The target is an alpha/beta fold hydrolase from Escherichia coli: MRNNIENIDMKTQNKLSFSENGPYNNKHGFPPMFFLYNTTLGENFFERQISFFSYRYRTFSVSISNDTCGDTTCSHTENDLKHHGNRIIALADSMNIKKFIICCVSENSNIALNTGAIYHDRVCGIILIGASFLDKKKINIVNPQPIKTITQPVLLLYGEHENGSITYPSEKINSKIKHPRVVMIPDGDKPVNRKQYSFTNNVIQYWLNDYFC

The starting binder is a nanobody, numbered sequentially along its chain: EVQLVESGGGLVQPGGSLRLSCAASGFSFSSFYYIHWVRRAPGKGEELVARIAPENGATYYADSVKGRFTISADISKNTAYLQMNSLRVEDTAVYYCARSPFIYDGGKPPGYFDHWGQGTLVTVSS

Structure prediction before any mutation:
Amino acid sequence: MRNNIENIDMKTQNKLSFSENGPYNNKHGFPPMFFLYNTTLGENFFERQISFFSYRYRTFSVSISNDTCGDTTCSHTENDLKHHGNRIIALADSMNIKKFIICCVSENSNIALNTGAIYHDRVCGIILIGASFLDKKKINIVNPQPIKTITQPVLLLYGEHENGSITYPSEKINSKIKHPRVVMIPDGDKPVNRKQYSFTNNVIQYWLNDYFC
Amino acid sequence: EVQLVESGGGLVQPGGSLRLSCAASGFSFSSFYYIHWVRRAPGKGEELVARIAPENGATYYADSVKGRFTISADISKNTAYLQMNSLRVEDTAVYYCARSPFIYDGGKPPGYFDHWGQGTLVTVSS
């Protein structure tokens, strides 16, 4: 079942558009999965993942951007990152979800990583898709405590053809991620979650089995 | 125990063909690994010849063998193959089958070979 209803944060009256699917096997032992999209990507960007994972997992497709600036630098203030994180948490609270996984493309990686760093008891895993998460200038994890790492599992996916060469996560990402798993999808083209959706889904499921069985 | 066993090497004249096989055991080709053919000519270092990701069929070839060699995999037989056509004297080498992951935990570098076969000799001479 899919719902395109804005969630109202009763405390702040902030809204997120979202839809919900599954679990269609009616078993509730796994963390829900939040797939974050923006207006450029469109609400169906993760349709292949929703269709695949909604049998076993409660899945959400969530709009996270009202920013008309197409440049990620317009949304990188500490207050902007906190605002997006608080809205995601308010949605989870409204659905009585204590722990969940965030999946997004690399343009939204700062939001996912900062939400995970701030709300480490709520975000239990993070999936980042696309090579741009490897650009250390675009990763800005802000934490008032000197937390040096993200302790949750993080899956970092990109396609072989997205980058001219294989690159490690930057030293900044490595110093902040305790349990990284980096996957280069063979012969993969961006966006790999759509173009190589079957292989991408298998890699995500393999990671889910390792960390969330 | 992971094992890679090469076969199909031998003596062949220039312009001839050979087909090498790499039979794998101890893991499945559906398990997110590259299978490589690597060769070592006498007195020379290792050269990556070809690579396949058996699960999705993606391949890579060294420039020195493009158009002459074809790598393939049969998942049901857990076996990779190197079809070598238009062989030249400079193709003479011991050919090794090697495995590497494309999933990198803890930030390990790409291109790390974790298992090797014992090799099979290919000699190209008149």

All structures and outcomes described here are computed predictions, and none comes from an experiment.

The first variant, Asn56Phe in CDR2, underperforms the starting design in silico. The binder's Asn56 hydrogen-bonds to the backbone of target Pro186 and rests against Pro186 and Phe199. With phenylalanine, no reliable binding pose emerges, perhaps because the ring adds bulk and cannot supply that hydrogen bond. The starting design remains the baseline.

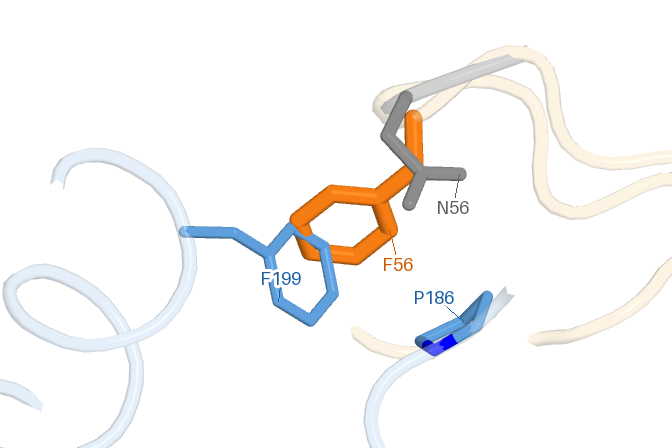
Asn56Phe laid onto the baseline pose beside target Pro186 and Phe199, with the old side chain gray, the new one orange and target residues blue. Here and below, any dashes link polar atoms that lie close in one sampled model; some don't hold up in repeat predictions, and the text doesn't count them.

Tyr34Met/Pro110Leu leaves predicted binding essentially unchanged. In CDR1, residue 34 shifts its contact from target Pro186 to Met184, while in CDR3, residue 110 moves from target Tyr168 to Thr167. Binder Gly106 also loses its backbone hydrogen bond with target Pro180. The new packing may roughly offset the losses, and neither mutation is kept.

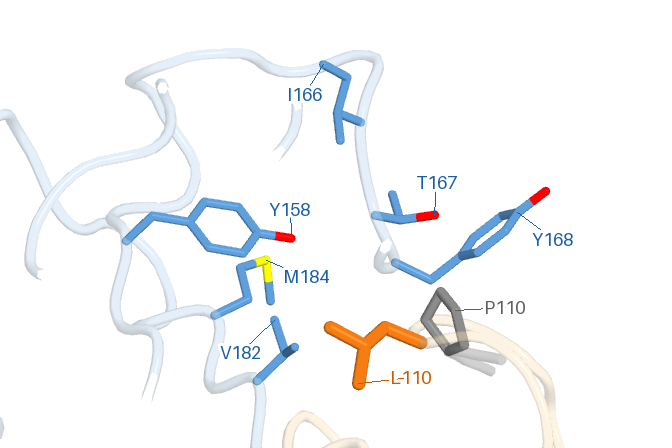
Pro110Leu among target residues including Thr167 and Tyr168.

Pro110Val is predicted to bind more weakly than the baseline. The proline lies against target Tyr168, whereas the valine variant cannot be placed with confidence. Since leucine is tolerated here alongside Tyr34Met, the difficulty may be valine's branching close to the backbone.

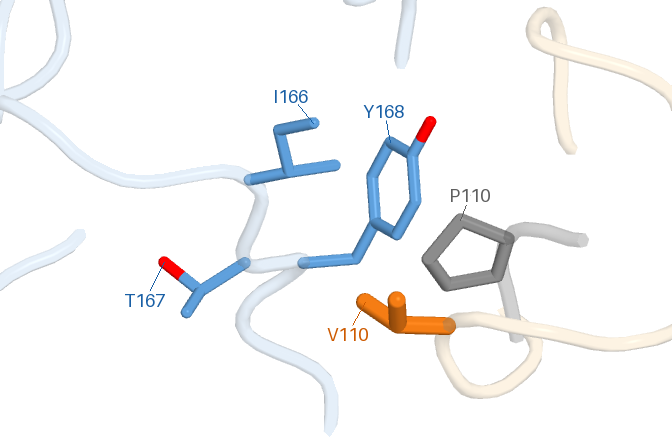
Pro110Val beside target Ile166, Thr167 and Tyr168.

The CDR3 pair Lys108Met/Pro109Asp underperforms in silico. Binder Lys108 only grazes target Tyr168, while Pro109 packs against it, and replacing both leaves the pose uncertain. The loop loses a rigid residue and becomes more negative, but these effects cannot be separated.

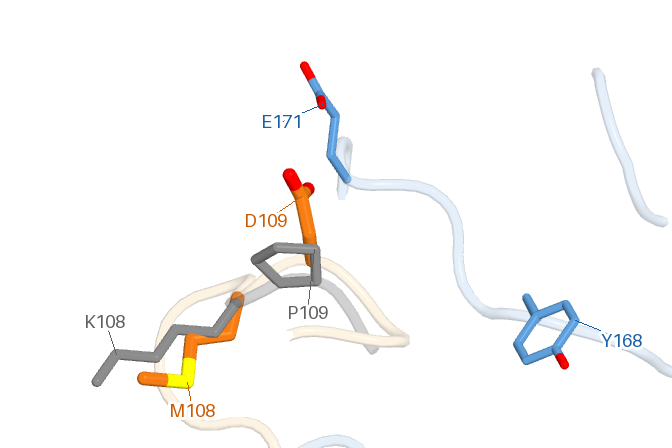
Lys108Met/Pro109Asp with target Tyr168 and Glu171.

With Gly107Ser, predicted binding weakens. This CDR3 glycine scarcely reaches target Tyr168 and Pro180, so direct contacts do not explain why the variant lacks a dependable pose. Glycine can adopt backbone angles that strain other residues, and the loop may need that freedom.

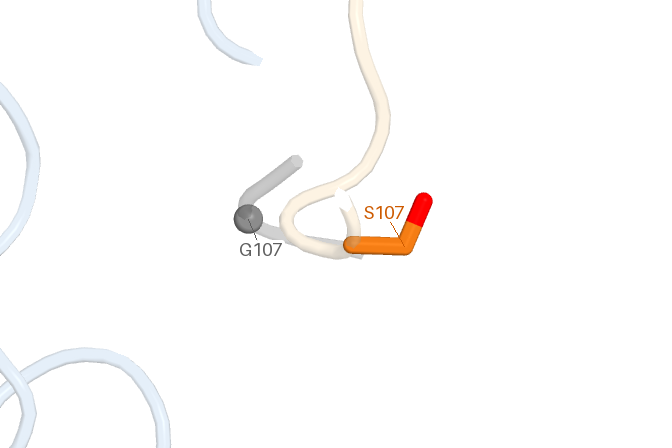
Gly107Ser, with no target residue near enough to be drawn.

Arg51Tyr, in CDR2, is predicted to bind far more weakly. The arginine forms a salt bridge with target Glu160, which a neutral tyrosine cannot reproduce, and the variant finds no convincing position on the target. The charge pair probably helps anchor the nanobody.

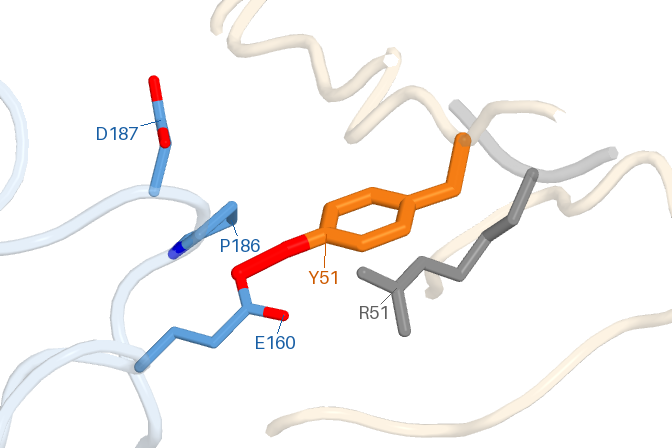
Arg51Tyr with target Glu160, Pro186 and Asp187.

In silico, Lys108Ile underperforms the baseline. The lysine's faint contact with target Tyr168 does little to explain the poorly defined complex that results. As with the earlier methionine, a hydrophobic side chain replaces a charged one, which may be unfavorable at the edge of an interface.

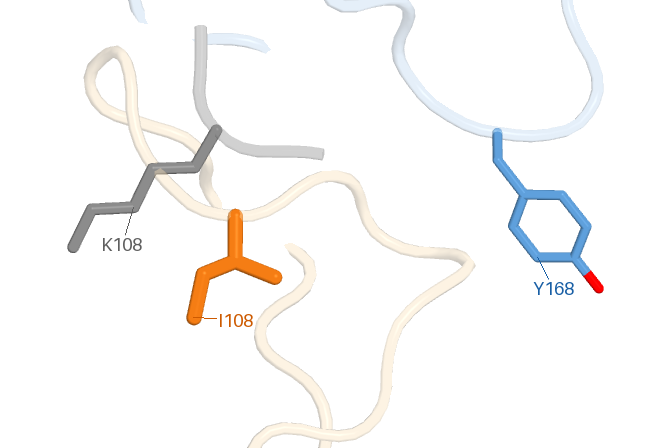
Lys108Ile next to target Tyr168.

Phe32Val, in CDR1, lowers the predicted affinity. The phenylalanine covers a hydrophobic patch formed by the target's helical residues Phe199, Val203 and Tyr206. Valine is also nonpolar but is probably too short to span them, and no trustworthy pose results.

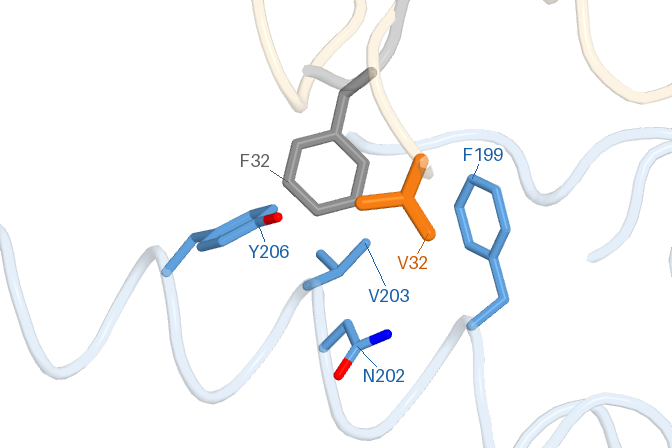
Phe32Val facing target Phe199, Asn202, Val203 and Tyr206.

Tyr104Ile/Pro109Tyr is expected to bind more weakly. In the baseline, the backbone of binder Tyr104 hydrogen-bonds to that of Val182 in a target strand, and binder Pro109 meets target Tyr168. The variant's placement is unresolved. An altered CDR3 shape is a plausible cause, though neither mutation can be singled out.

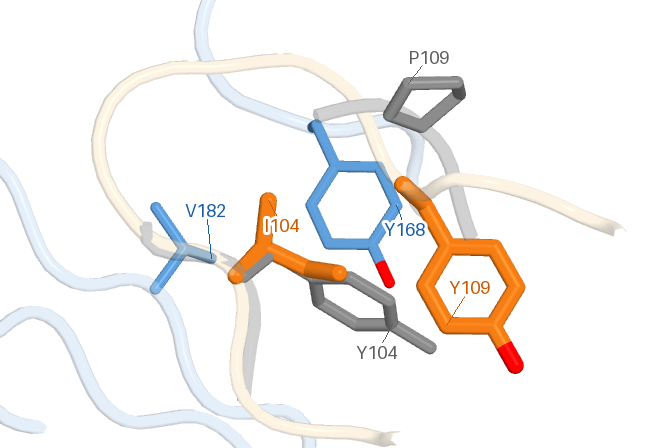
Tyr104Ile/Pro109Tyr with target Tyr168 and Val182.

Tyr34Trp/Tyr104Leu outperforms the baseline in silico. Tryptophan preserves the packing against target Pro186, and leucine retains the backbone hydrogen bond with target Val182, although binder Phe102 loses its own with target Met184. The broader indole ring may cover the proline better, and a backbone bond does not require an aromatic side chain at 104. The contacts do not settle which mutation helps, and both enter the new baseline.

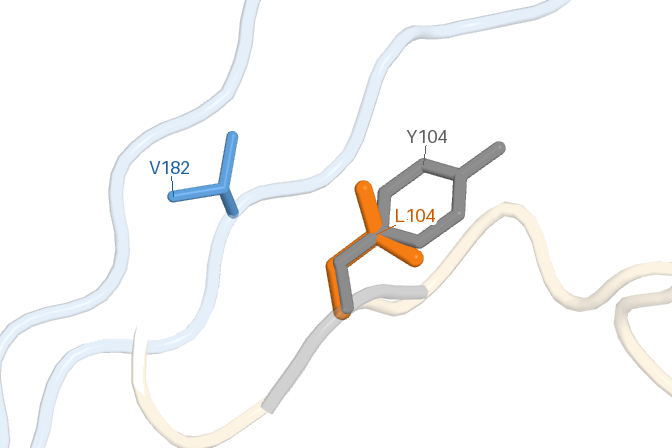
Tyr104Leu beside target Val182.

Trp34Arg/Pro109Leu underperforms this baseline by a wide margin in silico. Binder Trp34 sits against target Pro186, while Pro109 now only brushes target Tyr168. The variant has no well-defined pose. Placing a charge on a nonpolar surface could be costly, but every variant replacing Pro109 has also fallen behind, so either mutation may contribute.

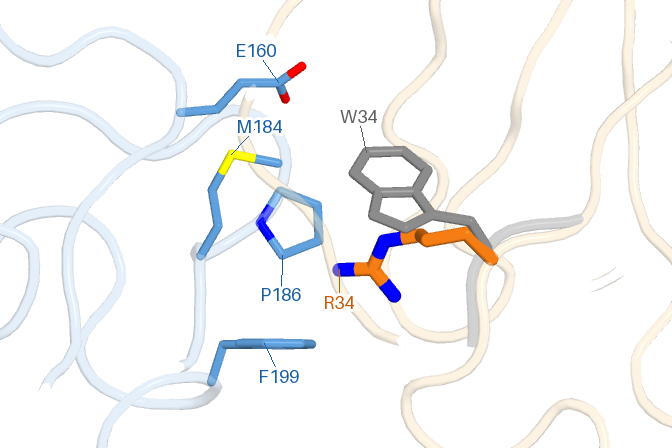
Trp34Arg laid onto the baseline pose, with target Glu160, Met184, Pro186 and Phe199.

Ile103Leu, in CDR3, is predicted to bind more tightly. Both isomers contact target Arg181, Val183 and Tyr206. With leucine, however, binder Phe102 regains its backbone hydrogen bond with target Met184, while binder Phe32 gives up a contact with target Asn202. Moving the branch one carbon outward may let the loop settle more comfortably along the target strand. Leu103 is carried forward.

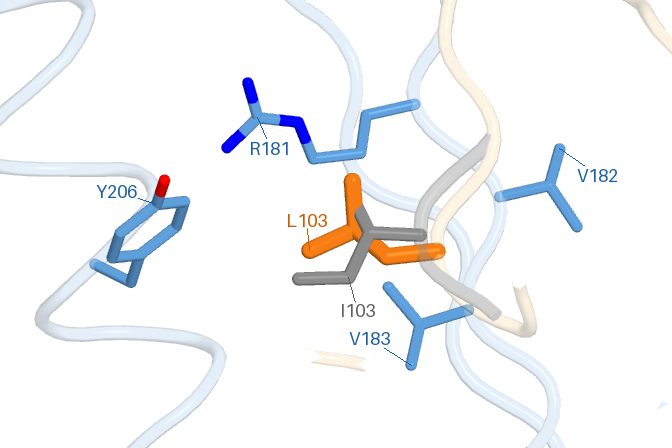
Ile103Leu with target Arg181, Val182, Val183 and Tyr206.

Gly107Asn sharply weakens predicted binding. In the current baseline, the glycine backbone hydrogen-bonds to target Ser170. Asparagine loses that bond and makes only a glancing contact with target Asn174. Together with the serine result, this suggests that the loop accommodates a side chain poorly here, and glycine stays.

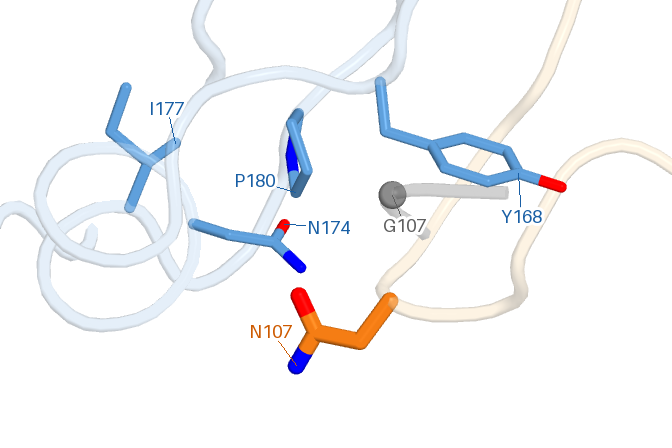
Gly107Asn near target Tyr168, Asn174, Ile177 and Pro180.

The CDR2 mutation Glu55Ala outperforms the baseline in silico. Alanine still packs against target Phe199, and it probably suits that nonpolar ring better than a carboxylate, which is costly to shield from water. The hydrogen bond between binder Gly107 and target Ser170 disappears, suggesting that this bond alone is not what makes glycine valuable. Ala55 joins the baseline.

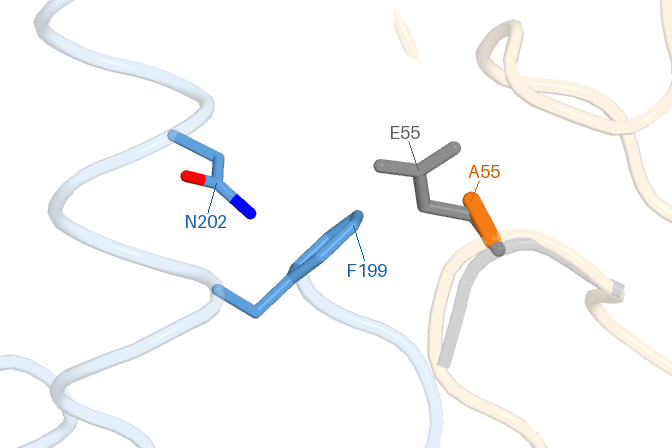
Glu55Ala beside target Phe199 and Asn202.

For Leu103Ile/Gly107Ser, the prediction is much weaker binding. Isoleucine keeps the same target neighbors, but binder Phe102 again loses its backbone bond with target Met184, and binder Phe32 returns to target Asn202, reversing the effects of Ile103Leu. Ser107 merely skims target Tyr168 and Asn174. Each incoming residue is the less favored one in an earlier single comparison, so both probably contribute. Neither is retained.

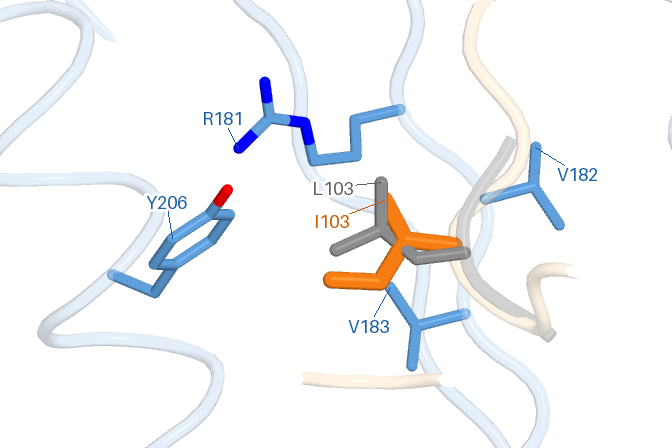
Leu103Ile with target Arg181, Val182, Val183 and Tyr206.

Phe102Arg, in CDR3, greatly underperforms in silico. The phenylalanine hydrogen-bonds through its backbone to target Met184 and nestles against Met184, Pro186 and Phe199. Arginine could in principle keep the backbone bond, yet no credible pose is found, probably because its charge is ill suited to this hydrophobic cluster. The baseline keeps Phe102.

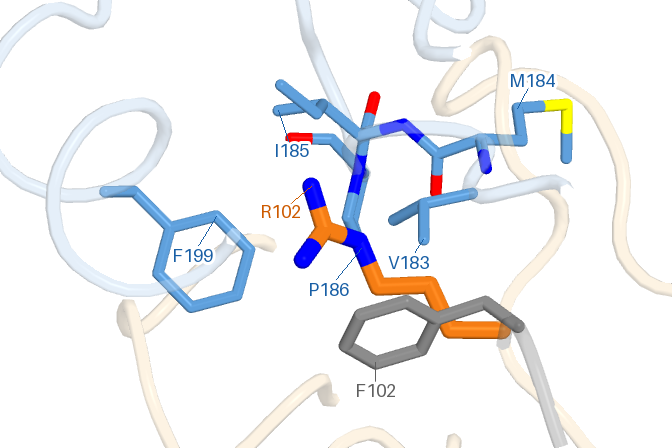
Phe102Arg laid onto the baseline pose, among target residues including Met184, Pro186 and Phe199.

The best design overall carries Tyr34Trp/Glu55Ala/Ile103Leu/Tyr104Leu. Its interface is confidently modelled, and it is predicted to bind far more tightly than the starting nanobody.

Its sequence is: EVQLVESGGGLVQPGGSLRLSCAASGFSFSSFYWIHWVRRAPGKGEELVARIAPANGATYYADSVKGRFTISADISKNTAYLQMNSLRVEDTAVYYCARSPFLLDGGKPPGYFDHWGQGTLVTVSS

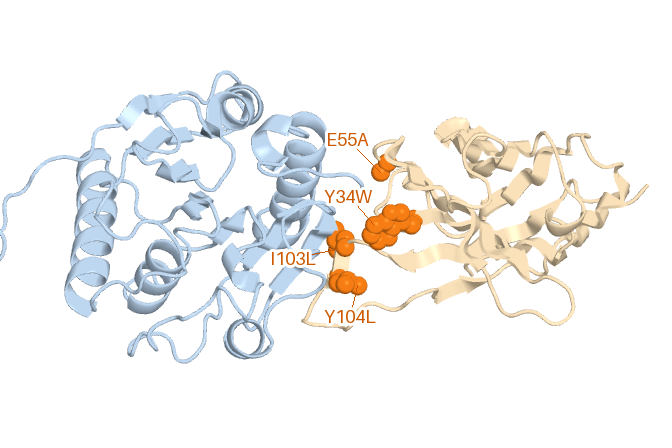
The whole final complex, with the target pale blue, the binder pale orange and the mutated side chains as orange spheres.

Against this target, the predictions favor a CDR3 that runs along the strand, with binder residues 102, 104 and 106 making backbone hydrogen bonds to target Met184, Val182 and Pro180. Nonpolar side chains surround this pairing: binder Phe32 covers the helical patch, Phe102 meets target Met184, Pro186 and Phe199, leucine is preferred to isoleucine at 103, and alanine to glutamate at 55. Binder Trp34 and Leu104 are favored as a pair, the former contacting target Met184 and Pro186 and the latter target Tyr168.

The favored polar contacts join binder Arg51 to target Glu160 and binder Asn56 to the backbone of target Pro186. A salt bridge from binder Asp105 to target Arg181 also persists, though no variant tests it. The predictions argue against shrinking Phe32, putting aromatic rings at 51 or 56, or introducing a charge at 102 and possibly 34. They also favor leaving the binder's Gly107 to Pro110 segment intact, especially the glycine, even where its contact with the target is slight.